The target is glycine--tRNA ligase from a Desulfobacterales bacterium, the enzyme that attaches glycine to its tRNA. The sequence here may represent just one domain.

Target sequence: MADTDLLFKFFDSYEAEAKRVTGEGLILPAYDYVLKCSHTFNVLDARGAISVTERTGFISRVRNLARLVAQGYLKQREEMDYPLKSKAAACEKE

The site is a helical surface that mixes hydrophobic side chains with polar and charged ones. Facing it is a helical minibinder of 65 residues.

Starting binder: MSDWMKDLLKMMTELGLEIAKAMGDPKKEKKVKKLAEEAEKIVDDDDYDDESVYDLLEKILKVLQ

In silico complex, binder last:
């Protein structure tokens, strides 16, 4: 059985990786990290390691990750149409 | 509170379906659409299991890969 302190570190790491890969446009890995983050929260919650007051905050963090990944996907799609957006002032003939 | 898993399922299913549509692969889109319909049945059924939610979302991810 994984230690609860370790599980909290996993949650933080999965959250950080989801944000990092979203910023890199790696949306499917980001999707996977959101699921891992959520599952880790559910394990901690089931063990009683998360107080009632903390629970809302963790849920909000997972929801925000899902939204971030969705927004990153939409940004990726937009950038595929204009691959050099801010630098593309010289290449906007495309 | 008990609705948080329903919210997660909805958000991740919608994201998966949008990705499938954008990929332009009709077979993948059809598979994800069918999985999304299964997700709606789970949301409507109060007797759902959290592991069923994760299993469904992982199936969607597998189709998209």
């Amino acid at each position: 059985m994984a230690d609860t302190d370790l599980l909290f570190k996993f949650f933080d790491s999965y959250e950080a990786e989801a944000k990092r890969v979203t910023g890199e446009g790696l949306i499917l890995p980001a999707y996977d990290y959101v699921l891992k983050c959520s599952h880790t929260f559910n394990v901690l919650d089931a063990r009683g390691a998360i107080s009632v007051t903390e629970r809302t905050g963790f849920i909000s963090r997972v929801r925000n990750l899902a939204r971030l990944v969705a927004q990153g996907y939409l940004k990726q799609r937009e950038e595929m149409d204009y691959p050099l957006k801010s630098k593309a002032a010289a290449c906007e003939k495309e | 509170m008990s609705d948080w898993m329903k919210d997660l399922l909805k958000m991740m299913t919608e994201l998966g379906l949008e990705i499938a549509k954008a990929m332009g692969d009709p077979k993948k889109e059809k598979k994800v659409k069918k999985l999304a319909e299964e997700a709606e049945k789970i949301v409507d059924d109060d007797d759902y299991d959290d592991e069923s939610v994760y299993d469904l979302l992982e199936k969607i991810l597998k189709v998209l890969q």

The binder's first helix runs from target Phe41 and Ile59, past Tyr31, to Tyr73 and Arg77. Its third helix lies along the target stretch from Leu28 to Asn42. Each variant makes one edit to the baseline, the best design so far, and is compared with it. All structures and effects on binding are computed predictions, not measurements.

We begin with Leu8→Lys in the first helix, where the leucine only grazes target Ser38 and Val62. Predicted binding after this edit is reduced, and the binder can no longer be placed with confidence. A plausible reason is that lysine brings a charge into a sheltered spot. Leu8 stays.

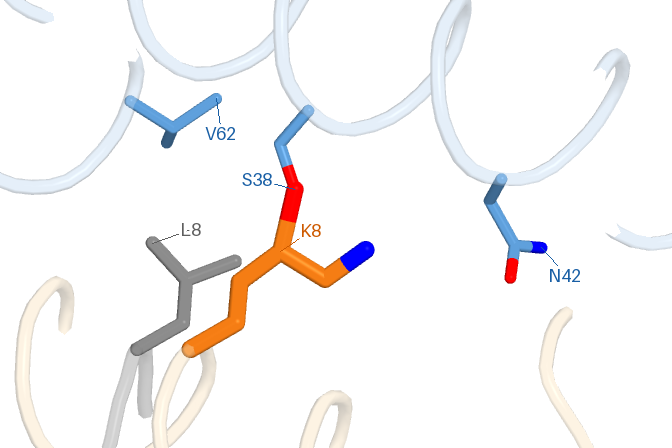
Leu8→Lys beside target Ser38, Asn42 and Val62, with the old side chain in gray, the new one in orange and target residues in blue. In every panel, a dashed line is a polar contact in that particular model; the discussion ignores those that don't recur across predictions.

Met12→Tyr replaces a methionine that rests against target Tyr31, Val34 and Leu35 and hydrogen-bonds to Tyr31 through its backbone. The computed verdict is unfavorable. No reliable bound arrangement emerges, perhaps because a rigid ring cannot follow a contour that flexible methionine fits.

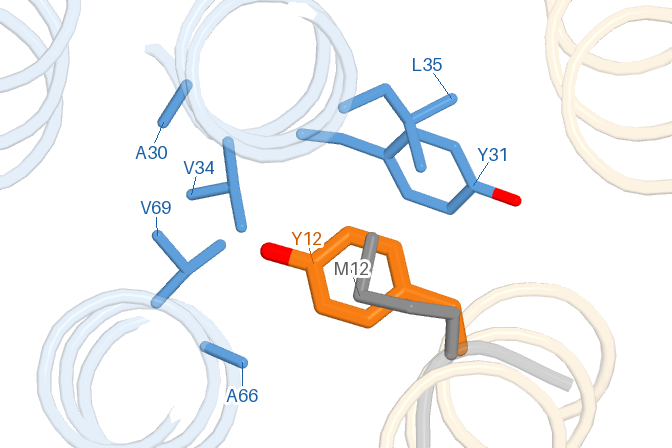
Met12→Tyr among target Tyr31, Val34, Leu35 and Ala66.

Leu15→Ile moves the branch point of a side chain that touches target Tyr31, Val69, Ala70 and Tyr73. This variant is expected to bind about as well as the baseline. Isoleucine keeps only Tyr31 and Ala70, but binder Ala22 picks up target Tyr73, which may compensate. The baseline keeps its leucine.

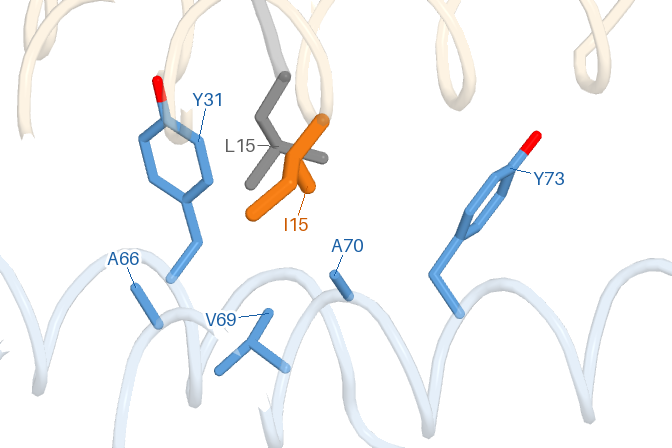
Leu15→Ile with target Tyr31, Val69, Ala70 and Tyr73.

Trp4→Ile removes a large ring that lies against target Phe41 and Ile59. With isoleucine in place, modelled binding is weaker than the baseline's. The binder's placement becomes uncertain, so we can only infer that a short, branched side chain covers this hydrophobic patch poorly.

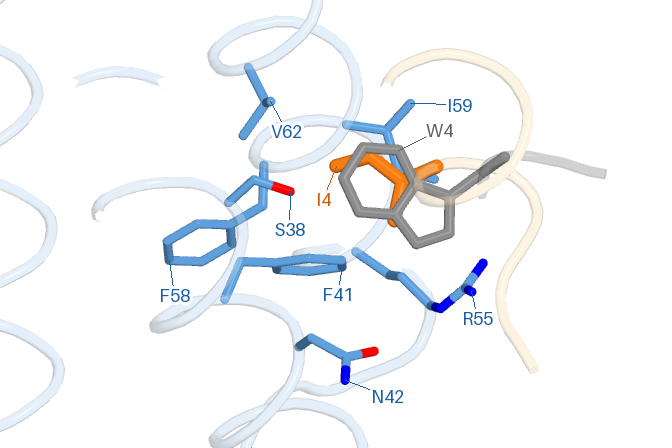
Trp4→Ile near target Phe41, Ile59 and Val62.

Leu8→Arg returns to the leucine that brushes target Ser38 and Val62. Binding after this edit is predicted to fall. As with lysine, there is no dependable model of the complex. Both results suggest that this position suits a nonpolar side chain better than a long, positive one.

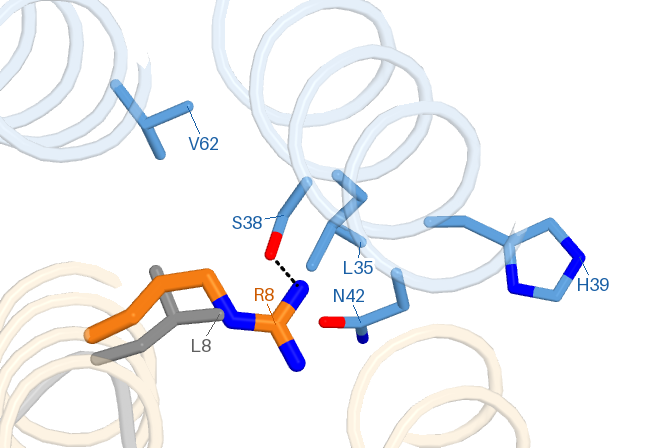
Leu8→Arg beside target Leu35, Ser38, His39 and Val62.

Glu40→Phe lies in the second helix, where the glutamate has no consistent contact with the target. The prediction is favorable, and this variant becomes the baseline. Phenylalanine has no consistent contact either. Elsewhere, binder Glu51 settles against target His39, while binder Leu15 loses target Val69. These small shifts do not explain the gain.

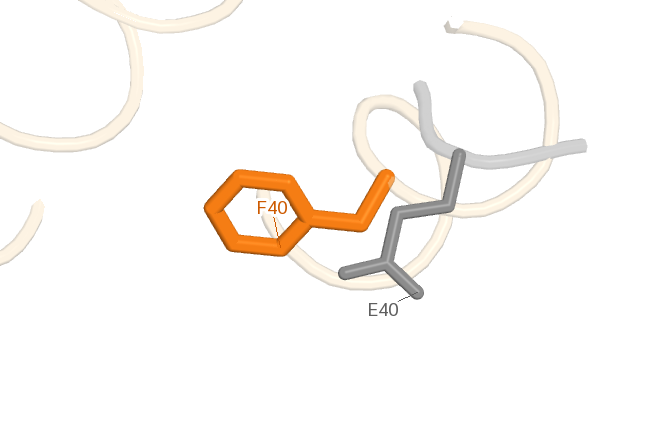
Glu40→Phe, with no target residue near enough to draw.

Glu58→Phe changes a third-helix glutamate that just reaches target Leu35. The variant is predicted to bind more tightly than the baseline, and the edit is carried forward. The ring lies against target Leu35 and Lys36. A lysine offers several methylene groups as well as a charge, so the benefit probably comes from covering nonpolar surface on both residues.

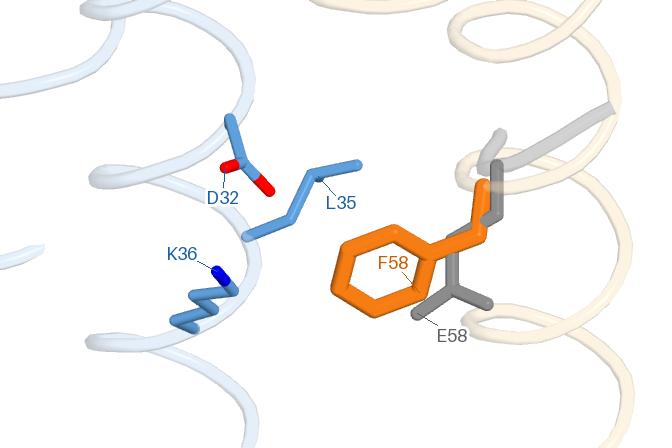
Glu58→Phe facing target Asp32, Leu35 and Lys36.

Tyr54→His alters a ring that sits against target Ser38, His39 and Asn42 and hydrogen-bonds to both the side chain and backbone of Ser38. With histidine in place, computed binding is about the same. Histidine keeps those neighbors and the bond to the Ser38 side chain, and it bonds to the backbone of His39. Either polar ring seems able to do the job, and Tyr54 remains.

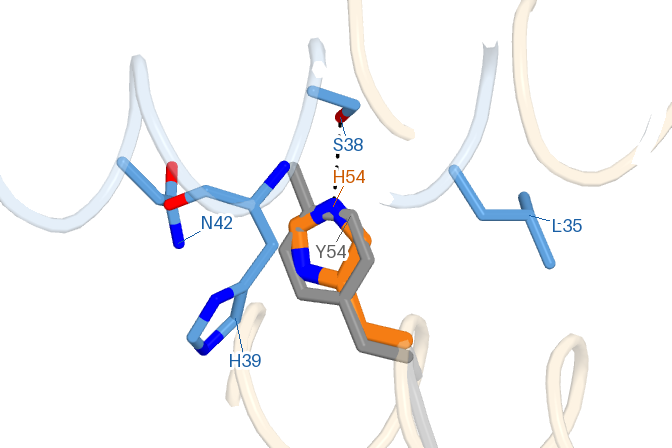
Tyr54→His with target Ser38, His39 and Asn42.

Leu61→Gly removes a third-helix side chain that contacts target Tyr31 and Asp32. Predicted binding after the edit is greatly reduced. Glycine scarcely reaches Tyr31, and contacts shift as far away as binder Trp4, which loses target Phe41. Lost packing is a likely cause, and glycine may also loosen the helix.

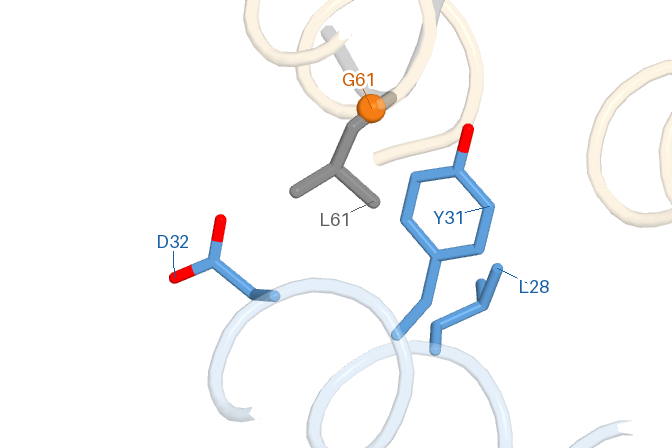
Leu61→Gly opposite target Leu28, Tyr31 and Asp32.

Asp7→Phe replaces the first-helix aspartate that forms a salt bridge with target Arg63. The computed effect on binding is unfavorable. Phenylalanine leans on Arg63, but that contact apparently does not make up for the lost pairing of charges.

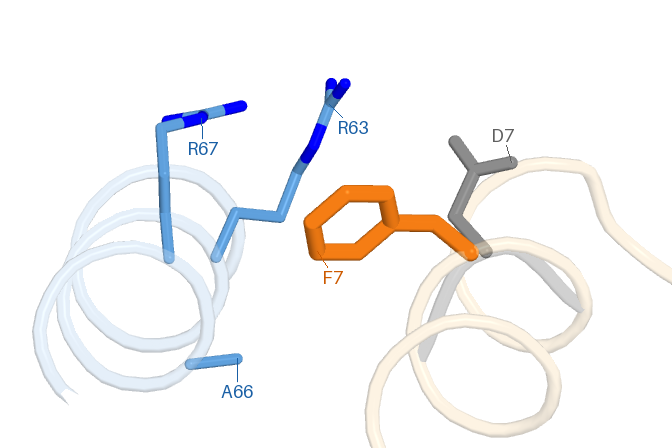
Asp7→Phe near target Arg63, Ala66 and Arg67.

Leu61→Phe puts a ring where leucine meets target Tyr31 and Asp32. This variant is expected to bind far less tightly than the baseline. The ring touches the same residues, yet binder Met12 loses target Ala66 and binder Ala22 loses target Arg77. The added bulk may nudge the first helix out of position. Taken with the glycine result, this suggests a narrow tolerance for size.

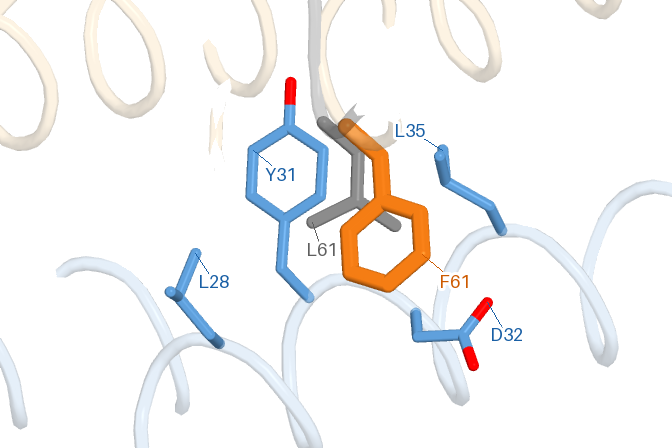
Leu61→Phe among target Leu28, Tyr31, Asp32 and Leu35.

Ile19→Phe enlarges a first-helix residue lying against target Leu28 and Tyr73. With this edit in place, predicted binding is much weaker. Phenylalanine keeps both partners and adds target Ile27 and Tyr31, but binder Met12 and Ala22 again part from target Ala66 and Arg77. Extra contacts at one position can apparently cost the fit of the helix as a whole.

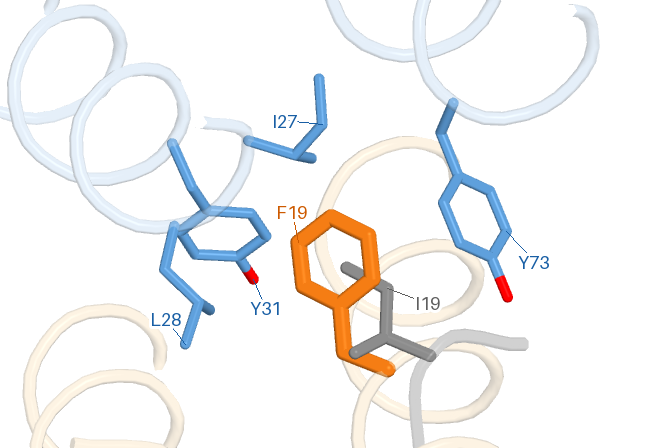
Ile19→Phe with target Ile27, Leu28, Tyr31 and Tyr73.

Ile60→Trp changes a third-helix residue in only glancing contact with target Tyr31. Computed binding drops sharply, and no trustworthy placement is found. Isoleucine may serve mainly in packing the binder's own helices, where tryptophan would be hard to accommodate.

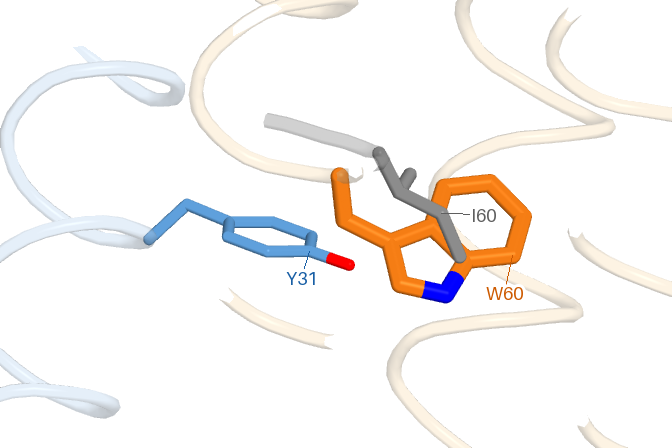
Ile60→Trp near target Tyr31, with the variant laid onto the baseline's pose.

Leu64→Phe sits at the end of the third helix, where leucine touches target Leu28. The prediction is strongly unfavorable. The ring still meets Leu28, while binder Glu18 comes to rest on target Tyr73 and binder Ala22 loses target Arg77. The same shifts accompany phenylalanine at binder positions 19 and 61, suggesting that this end of the interface has little spare room.

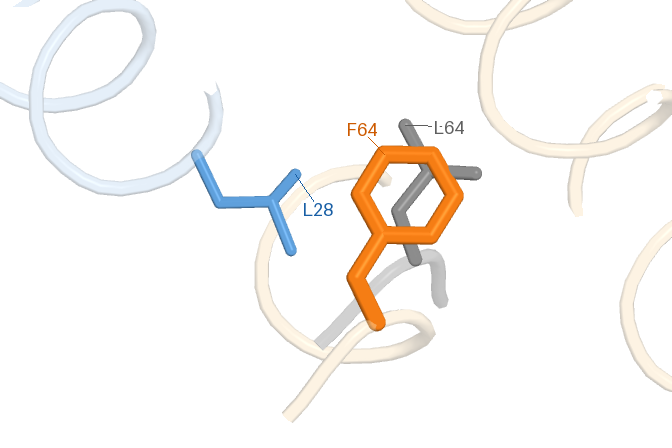
Leu64→Phe beside target Leu28.

Met12→Lys revisits the methionine, which in the current baseline touches target Tyr31, Val34, Leu35 and Ala66. The variant is predicted to bind far more weakly, and its bound position is unresolved. Lysine resembles methionine in length and flexibility, so the likely cost is burying a charge. Together with the tyrosine result, this implies that both shape and nonpolar character matter here.

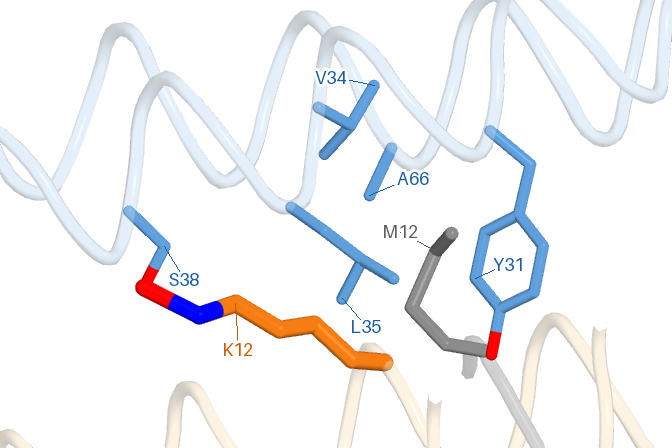
Met12→Lys among target Tyr31, Val34, Leu35 and Ala66.

Trp4→Tyr exchanges the ring lying against target Phe41 and Ile59 for another aromatic. With tyrosine in place, modelled binding is stronger, and the edit joins the baseline. Tyrosine keeps both contacts, adds target Val62 and hydrogen-bonds to target Ser38. Unlike isoleucine, it offers a broad ring tipped with a hydroxyl, which probably suits a hydrophobic patch bordered by a serine.

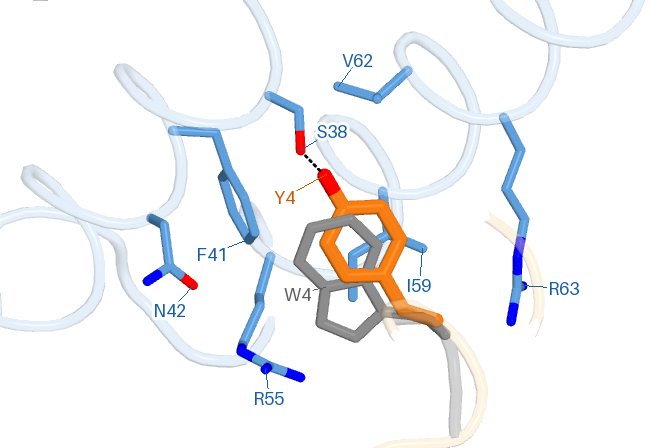
Trp4→Tyr with target Ser38, Phe41, Ile59 and Val62.

Ala22→Leu lengthens the first-helix side chain that rests on target Arg77. Predicted binding after this edit is much reduced. Leucine contacts target Tyr73 instead of Arg77, and it may be too large to permit the close approach that alanine allows.

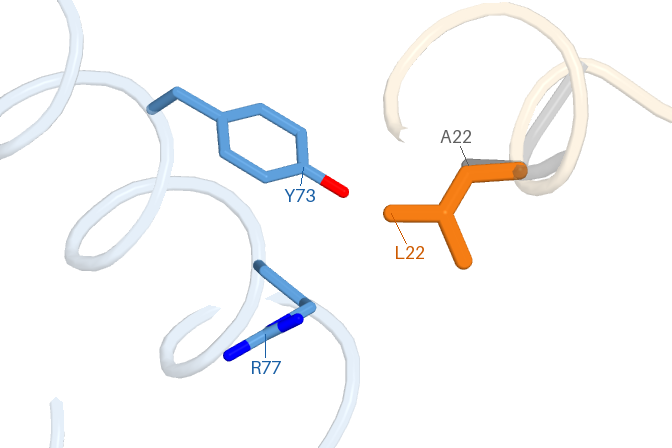
Ala22→Leu near target Tyr73 and Arg77.

Glu14→Lys reverses the charge of a first-helix residue with no lasting target contact. The computed verdict is strongly unfavorable. Lysine makes no lasting contact either, but binder Tyr4 loses target Ser38, Phe41 and Val62, while binder Met5 moves onto target Phe41 and Ile59. The start of the helix seems to shift. Altered electrostatics could be responsible, though the contacts do not show how.

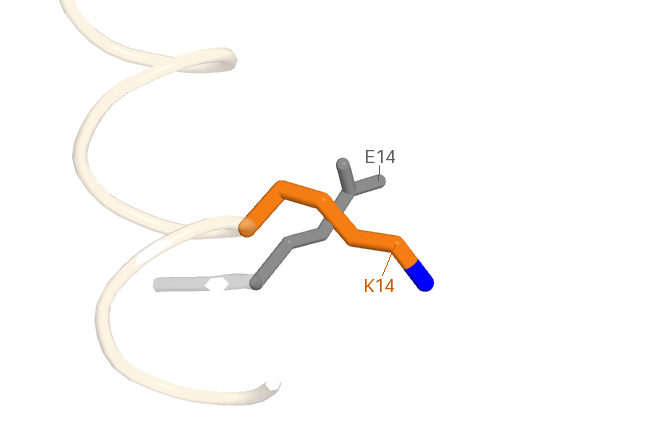
Glu14→Lys, with no target residue close enough to show.

The best design overall carries Trp4→Tyr, Glu40→Phe and Glu58→Phe. It is predicted to bind far better than the starting binder, and its interface is modelled with confidence.

Final binder: MSDYMKDLLKMMTELGLEIAKAMGDPKKEKKVKKLAEEAFKIVDDDDYDDESVYDLLFKILKVLQ

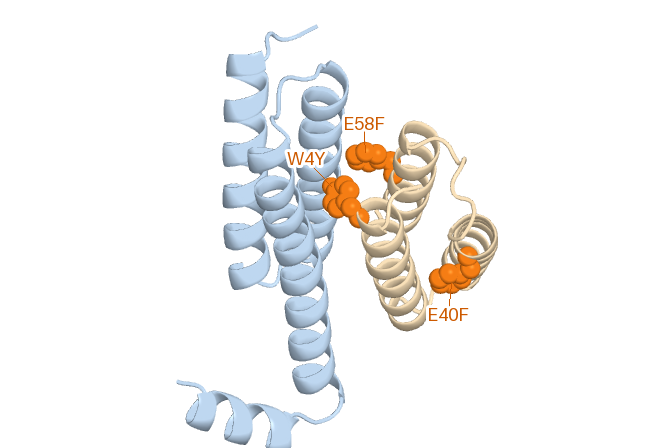
The final complex, with the target in pale blue, the binder in pale orange and the changed side chains Tyr4, Phe40 and Phe58 as orange spheres.

What does this target want from a binder? The predictions favor a closely fitted hydrophobic center, with binder Met12, Leu15, Ile19, Leu61 and Leu64 covering the surface around target Leu28, Tyr31, Leu35 and Tyr73. Medium-sized nonpolar side chains suit these positions, and isoleucine is tolerated at 15. Binder position 22 does better with small alanine than with leucine.

Around that center, the predictions favor rings in particular places: tyrosine at binder position 4, reaching target Phe41 and Ser38; phenylalanine at binder position 58, over target Leu35 and Lys36; and tyrosine or histidine at binder position 54, hydrogen-bonding to target Ser38. They also favor keeping binder Asp7 paired with target Arg63 and, for reasons the contacts leave open, phenylalanine at binder position 40.

On the binder, they argue against positive charge at 8, 12 and 14, against aromatic bulk at 12, 19, 60, 61 and 64, and against shrinking 4 to isoleucine or 61 to glycine. Binder Leu8, Glu14 and Ile60 show that a residue with little or no target contact can still matter to predicted binding.